Reading a binder against a four-helix bundle

Let us start with a tyrosine. It sits on the helical face of our target, a four-helix bundle protein from Bacteroidota, and offers a broad aromatic ring with a polar edge. Oily leucines and isoleucines lie around it, and beyond them comes a rim of charged and polar side chains. Every effect on binding described here comes from computation alone. The structures are computed too, and nothing was measured in the laboratory.

The target sequence: MVWQKAIEFTKIILALTNEIKGHYRLLEQLEAAAASVPQNIAEGKGRVSTKEFIHFLYISRGSLYEAITVVLLLHNINLIDDNKLEELEGLGIEITKMLNSLISKERKKLLAD

The starting binder, 77 residues long: SKRERRTLLKFALLMLADDDGDDDDDDDEEIDGLSEEEENAILERGKDKMVSMGKAMGNPEAVELAEIAFSQVLSEQ

Here is the predicted structure of the unmutated complex.
């Protein structure tokens, strides 16, 4: 569910960066951040402890914010148009909401101990 | 730009709302009607939180990006 949205986000990023010429350090940073979003969700889900799961969800959320920040910088220099920004923003908002909800749910499990 | 500022405001609000755990489906409505002063306060708090998260995770690149992006929208129209 959130993992599938994160994969969709990453696919759009990779297609976008494949079309951009120049700025290769920034593009590599963007690709790494985007790929980390679904990777850390999956990594956390494979862990035994709730604390570890929450830890990886925080990493995933941070990676999403990093990716969005680079997208905004690319938009600022006219390498991403408004339609693409809107698409990535929408997915980013959905993913963030799902991560926040999941983190909240998992944190409540810790308090019940 | 105004477009980038609006995006950053949306994410800042989500960032700041995580402790409340209450995220309504009306993010756009929460931004509409804010004064420039209210927007700047949200952006400053969002920047501080993003920087704090980057430092806690040992991600200096994320810290630098946050400072650049937020400073740009706070200083321009």
């Amino acid at each position: 569910m959130v993992w599938q949205k994160a994969i969709e986000f990453t696919k759009i990023i990779l297609a976008l960066t494949n079309e951009i010429k120049g700025h290769y350090r920034l593009l590599e940073q963007l690709e790494a951040a985007a790929a980390s979003v679904p990777q850390n969700i999956a990594e956390g889900k494979g862990r035994v402890s709730t604390k570890e799961f929450i830890h990886f969800l925080y990493i995933s959320r941070g990676s999403l914010y990093e990716a969005i920040t680079v997208v905004l910088l690319l938009h600022n220099i006219n390498l991403i148009d408004d339609n693409k920004l809107e698409e990535l923003e929408g997915l980013g908002i959905e993913i963030t909401k799902m991560l926040n909800s999941l983190i909240s749910k998992e944190r409540k499990k810790l308090l019940a101990d | 730009s105004k477009r980038e500022r609006r995006t950053l405001l949306k994410f800042a609000l989500l960032m700041l709302a995580d402790d409340d755990g209450d995220d309504d489906d009306d993010d756009d409505e929460e931004i509409d009607g804010l004064s420039e002063e209210e927007e700047n306060a949200i952006l400053e708090r969002g920047k501080d939180k993003m920087v704090s998260m980057g430092k806690a995770m040992g991600n200096p690149e994320a810290v630098e990006l946050a400072e650049i992006a937020f400073s740009q929208v706070l200083s321009e129209q």

That tyrosine is the target's Tyr65. In the starting model, four binder residues touched it: Phe11 and Met15 from helix 1, and Met50 and Met53 from helix 3. Helix 1 carried much of the interface. Its Leu8 lay on the target's Leu72, while its Arg3 and Lys10 both formed salt bridges with the target's Glu89. Helix 4 lay near the target's Gln29, Glu66 and Thr69. Each trial below altered the working design, meaning the best one so far.

Trial 1. The change was R3H, near the start of helix 1. Arg3 lay against the target's His75 and Leu85 and formed a salt bridge with Glu89. The model expected binding to be about as strong as before, so the working design kept Arg3. His3 gave up the salt bridge, hydrogen-bonded to the target's Asp82 and still touched Leu85. The binder's Lys10 kept its own salt bridge with Glu89, which may be why little was lost.

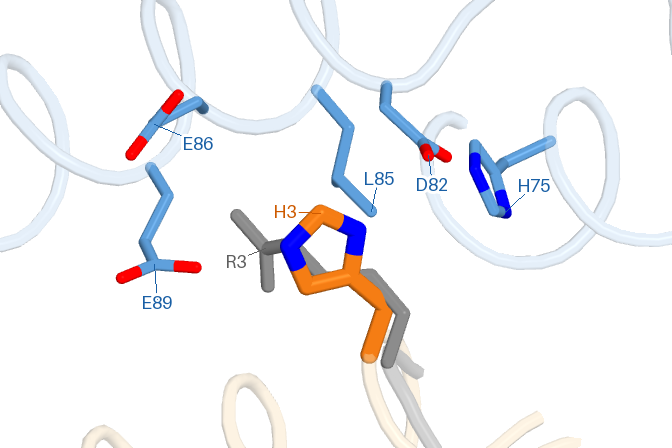
R3H, old side chain gray and new one orange, with the target's His75, Asp82, Leu85, Glu86 and Glu89 in blue. The close-ups each come from a single predicted structure, whose polar contacts are dashed; a bond that most other predictions lack is treated as absent in the text.

Trial 2. Two changes came together, E4I in helix 1 and M53G in helix 3. Glu4 touched the target's Leu72, His75 and Asn76, and hydrogen-bonded to the latter two. Met53 rested on Tyr65. The pair was far less likely to bind, by the model, and was dropped. Ile4 kept Leu72 and Asn76 but made no hydrogen bonds, and Gly53 touched nothing lastingly. The loss of polar bonds at 4 and of a side chain at 53 may both have hurt; the trial cannot say which mattered more.

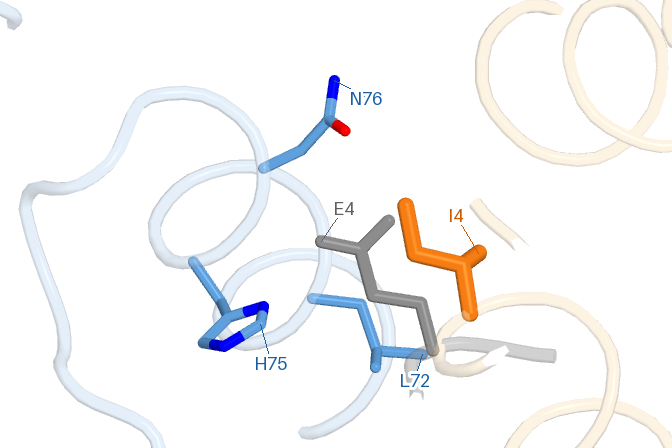
E4I beside the target's Leu72, His75 and Asn76.

Trial 3. Here a single change, L65N, fell in helix 4. Leu65 lay against the target's Gln29, Glu66, Thr69 and Val70. The new version was predicted to bind more strongly, and N65 was carried forward. Asn65 hydrogen-bonded to Gln29 and touched Leu73, while the binder's nearby Glu61 gained a salt bridge with the target's Arg25 and a hydrogen bond to Gln29. A polar side chain probably suits this partly polar patch better than leucine did.

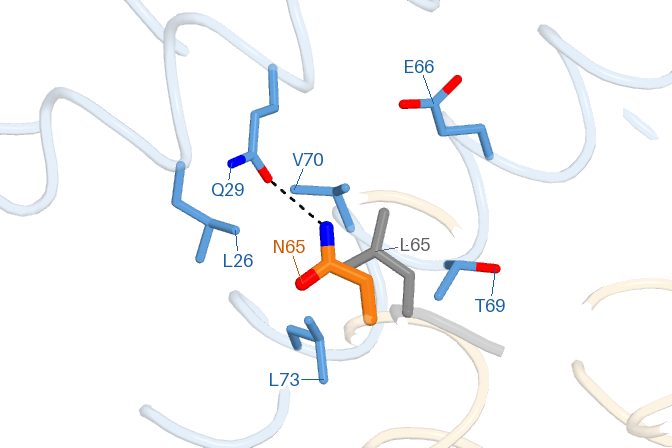
L65N with the target's Leu26, Gln29, Glu66, Thr69, Val70 and Leu73.

Trial 4. The changes were S1G, at the loose front end, and L8Y, in the middle of helix 1. Ser1 only grazed the target's His75, and Leu8 lay on Leu72. A predicted loss followed, and neither change was kept. Tyr8 did hold Leu72 and reached Tyr65 as well, but the binder's Glu4 lost a hydrogen bond to Asn76 and its Lys10 no longer lay against Glu89. Those side losses may have outweighed the new contact, though the contacts alone do not settle it.

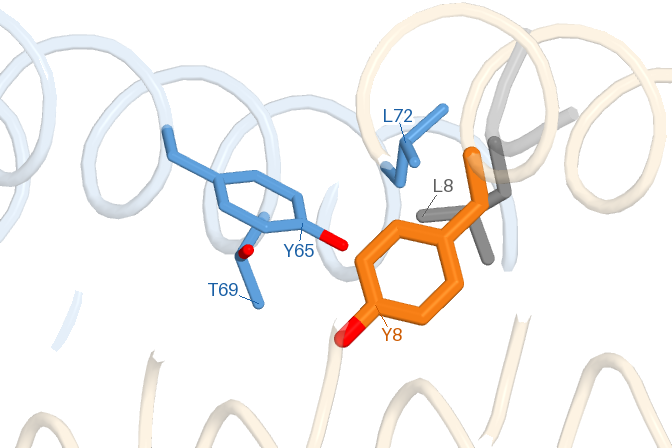
L8Y with the target's Tyr65, Thr69 and Leu72.

Trial 5. Helix 1 was altered twice, by L8M and K10S. Leu8 again lay on the target's Leu72; Lys10 covered Glu89 and Ile93 and held its salt bridge with Glu89. This double change was expected to be a weaker binder, and the working design stayed put. Met8 still touched Leu72, whereas Ser10 made only slight contact with Glu89 and Ile93. Serine is short and uncharged, so the missing salt bridge is a likely cause, although L8M cannot be cleared.

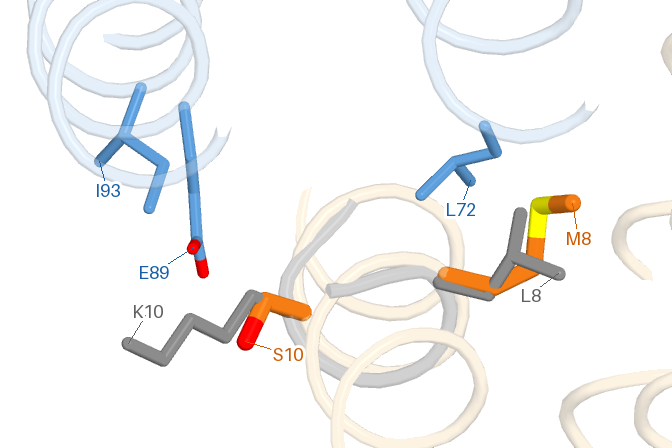
K10S and L8M with the target's Leu72, Glu89 and Ile93.

Trial 6. Helix 4 took two changes, E61D and A69L. Glu61 formed a salt bridge with the target's Arg25 and a hydrogen bond to Gln29; Ala69 made only slight contact with Thr69 and Leu73. The model predicted a gain, and both changes joined the working design. Asp61 kept every contact Glu61 had made, while Leu69 now lay firmly against Thr69, Leu72 and Leu73. The larger oily side chain may account for the gain, but the two changes were never separated.

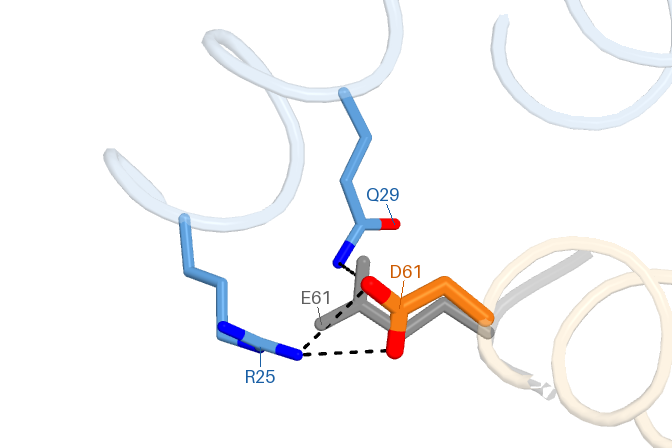
E61D with the target's Arg25 and Gln29.

Trial 7. The pair was L8K and F11M, both in helix 1. Leu8 lay on the target's Leu72, and Phe11 spanned Tyr65, Ile68, Glu89, Gly92 and Ile93. Binding was predicted to weaken drastically, so both were discarded. The model could not place either new side chain with confidence, so there are no new contacts to read. A charged lysine facing leucine, and the loss of an aromatic ring, are both plausible causes.

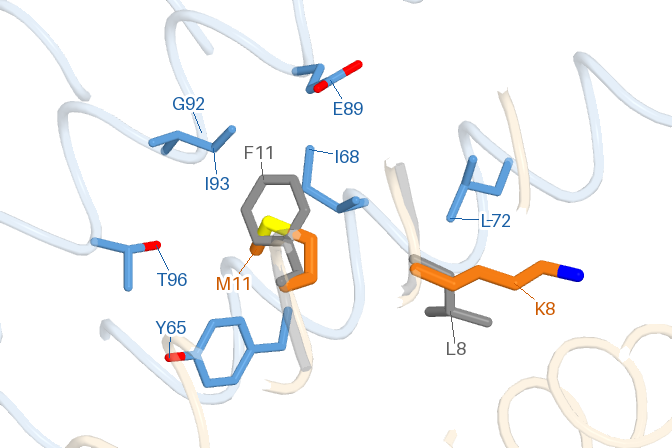
F11M and L8K with the target's Tyr65, Ile68, Leu72, Glu89, Gly92, Ile93 and Thr96.

Trial 8. The changes were E4T in helix 1 and G54F in helix 3. Glu4 touched the target's Leu72, His75 and Asn76, with hydrogen bonds to His75 and to the backbone of Asn76. Gly54 had no lasting contact. By the model, this version was more likely to bind, and T4 and F54 were both carried forward. Thr4 stayed on Leu72 and Asn76 and hydrogen-bonded to His75 and Asn76; Phe54 settled against Tyr65 and Glu66. The added aromatic surface beside Tyr65 may have helped, though the two changes share the credit.

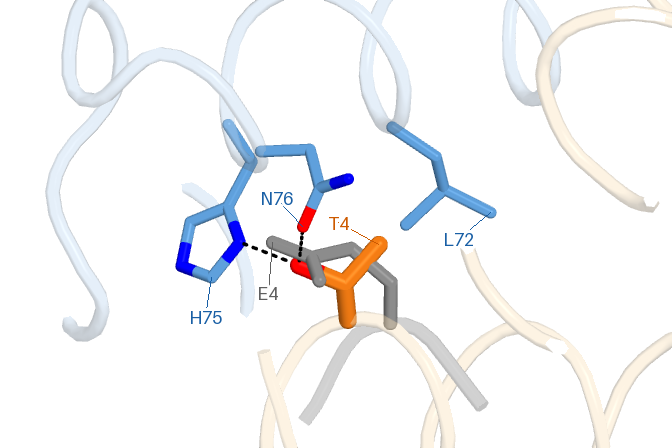
E4T with the target's Leu72, His75 and Asn76.

Trial 9. D18G stood alone, in the loop after helix 1. Asp18 formed a salt bridge with the target's Arg61 and lay against Asn100. The prediction was essentially unchanged, and Asp18 stayed. Gly18 lost the salt bridge and only brushed Asn100, while the binder's Met15 gained a backbone hydrogen bond to Tyr65. That salt bridge apparently added little.

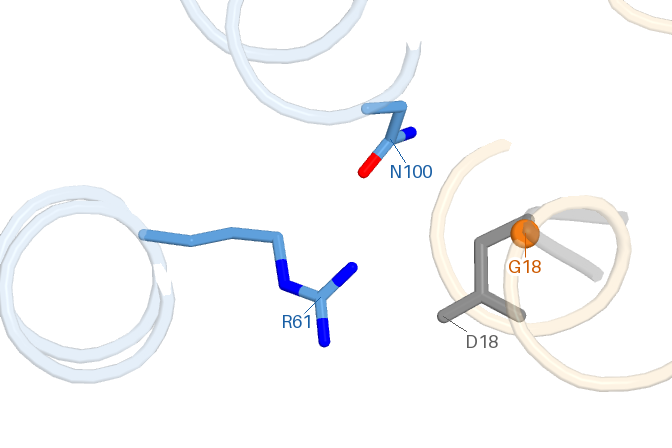
D18G with the target's Arg61 and Asn100.

Trial 10. L14Y in helix 1 was paired with I68L in helix 4. Leu14 lay against the target's Ile93, Thr96 and Lys97, and the binder's Ile68 against Leu73. No real difference in binding was predicted, so the working design was left alone. Tyr14 held the same three residues and added a hydrogen bond to Lys97; Leu68 still touched Leu73. Much of the contact was preserved, which may explain the level result.

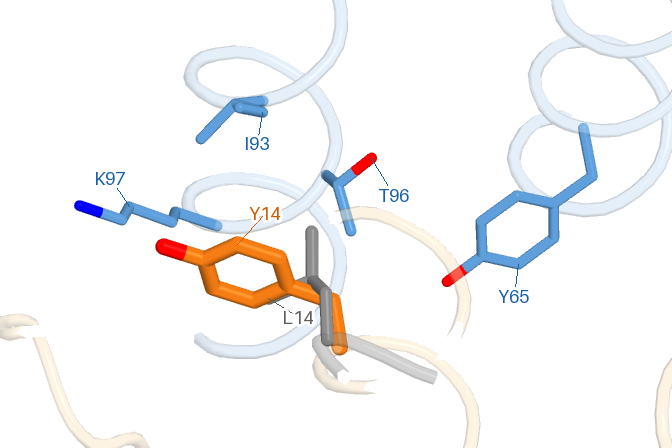
L14Y with the target's Tyr65, Ile93, Thr96 and Lys97.

Trial 11. R3Q came with Q72A, at opposite ends of the binder's sequence. Arg3 lay against the target's His75, Asp82 and Leu85 and held its salt bridge with Glu89; Gln72 hydrogen-bonded to Asn76. Predicted binding held level, and neither change was adopted. Gln3 kept His75 and Asp82 but lost the salt bridge, and Ala72 had only faint contact with Asn76. As in trial 1, Lys10 still paired with Glu89, perhaps softening the loss.

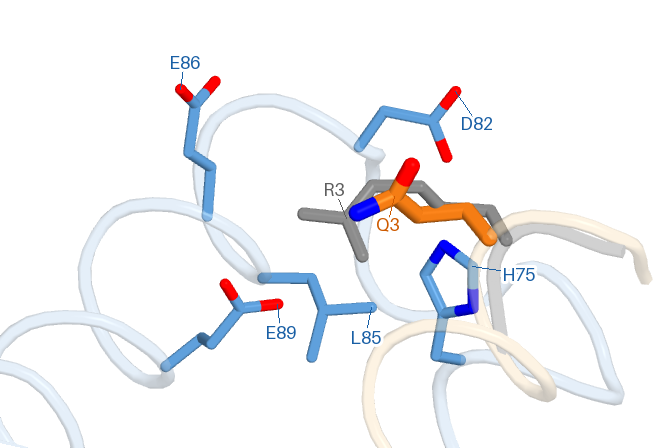
R3Q with the target's His75, Asp82, Leu85, Glu86 and Glu89.

Trial 12. Now I68L was made by itself. Ile68 lay against the target's Leu73. The model saw no meaningful change in binding, and isoleucine remained. Leu68 touched Leu73 just as before, as one might expect from two oily side chains of the same size.

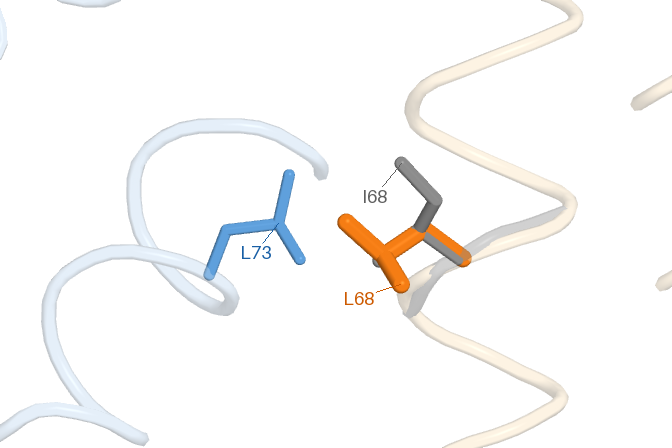
I68L with the target's Leu73.

Trial 13. Helix 4 was changed by D61N and E67R. Asp61 had a salt bridge with the target's Arg25 and a hydrogen bond to Gln29; Glu67 touched nothing consistently. Expected binding was about equal, and the working design went on as it was. Asn61 still lay against Gln29 but lost both polar bonds, and Arg67 found no partner. The salt bridge to Arg25 seems to contribute little here.

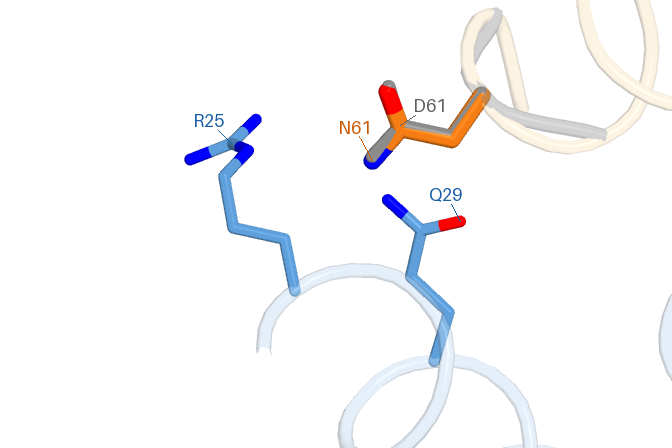
D61N with the target's Arg25 and Gln29.

Trial 14. K55E in helix 3 was joined by I68E in helix 4. Lys55 had no lasting contact, and Ile68 lay against the target's Leu73. Again the predicted binding barely moved, and both changes were set aside. Glu55 also touched nothing, while Glu68 remained against Leu73. Position 68 appears tolerant, even of a charge.

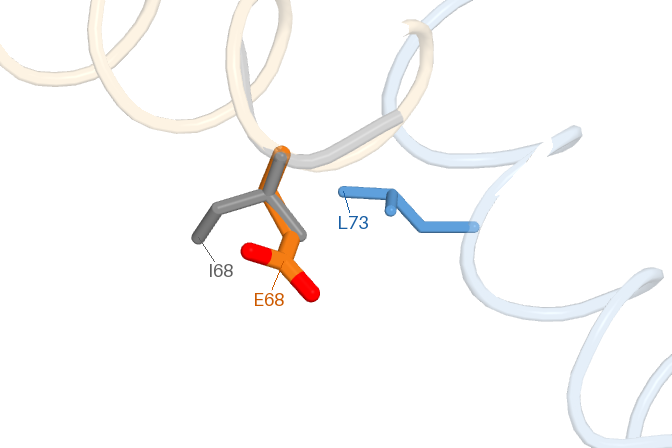
I68E with the target's Leu73.

Trial 15. D19E in the loop came with D27L in helix 2. Neither aspartate had a lasting contact with the target. The pair was predicted to strengthen binding, and E19 and L27 entered the working design. Glu19 formed salt bridges with the target's Arg61 and Arg107, hydrogen-bonded to Tyr58, and lay against Asn100 and Ile103. Leu27 reached Ile93. Opposite charges meeting, and oil meeting oil, are both likely contributors, but they were not tested apart.

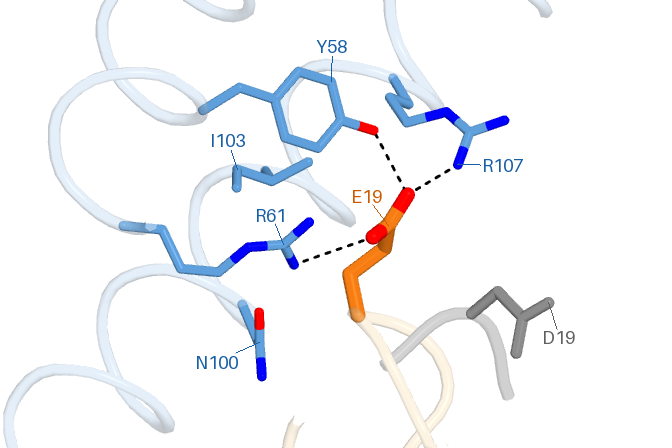
D19E, the old binder laid onto the new pose, with the target's Tyr58, Arg61, Asn100, Ile103 and Arg107.

Trial 16. D18G returned, this time with D25A. Asp18 had its salt bridge with the target's Arg61 and a backbone hydrogen bond to Asn100; Asp25 had a backbone hydrogen bond to Lys97. The model rated the result level with the working design, which was retained. Gly18 kept the backbone bond but lost the salt bridge, and Ala25 only skimmed Lys97. Glu19 still paired with Arg61, which may have cushioned the change.

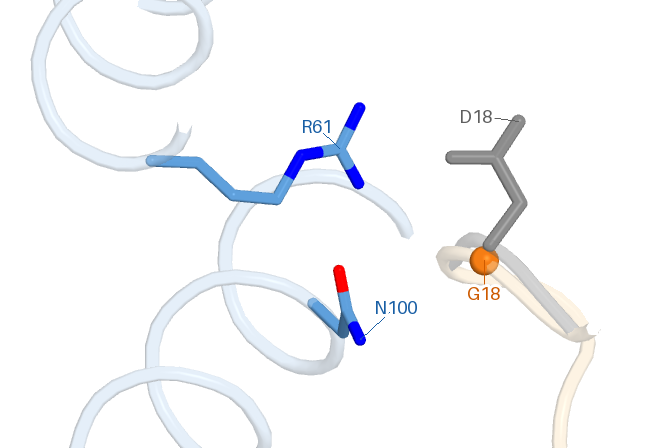
D18G with the target's Arg61 and Asn100.

The best design overall was therefore the one that emerged from trial 15. It carries E4T, D19E, D27L, G54F, E61D, L65N and A69L, and is far more likely to bind than the starting design, by the model.

The final design: SKRTRRTLLKFALLMLADEDGDDDDDLDEEIDGLSEEEENAILERGKDKMVSMFKAMGNPDAVENAEILFSQVLSEQ

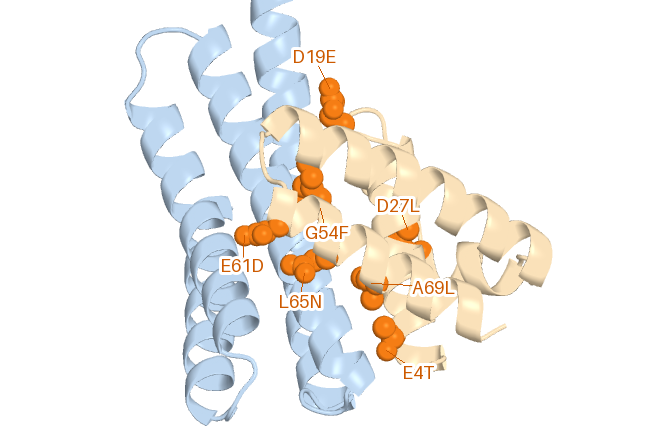
The whole final complex, target pale blue and binder pale orange, with the side chains that differ from the start as orange spheres.

What, then, does this target want from a binder? The predictions favor an oily stripe along helix 1. Leucine at position 8, facing Leu72, was never bettered: tyrosine, methionine and lysine all came with losses, though always beside another change. Phenylalanine at 11 spans Tyr65 and Ile93, and its one replacement, made alongside L8K, went very badly. Lysine at 10 suits Glu89, and the trial that removed it also lost ground. Position 4 seems to need a side chain that can hydrogen-bond near His75 and Asn76, so threonine looks a safer choice than isoleucine, with the caution that both had company.

On helix 4, the clearest single lesson is asparagine at 65, beside Gln29. Leucine at 69, phenylalanine at 54 and leucine at 27 all add oily contact, and glutamate at 19 meets two arginines; each arrived in a winning pair, so its own share is unknown. Positions 3, 18 and 68 look forgiving, as does 61 between aspartate and asparagine. The predictions lean, with that same doubt about paired changes, against putting charge into the Leu72 contact or stripping side chains away from Tyr65. Nor do they favor counting on every salt bridge at the rim to pay.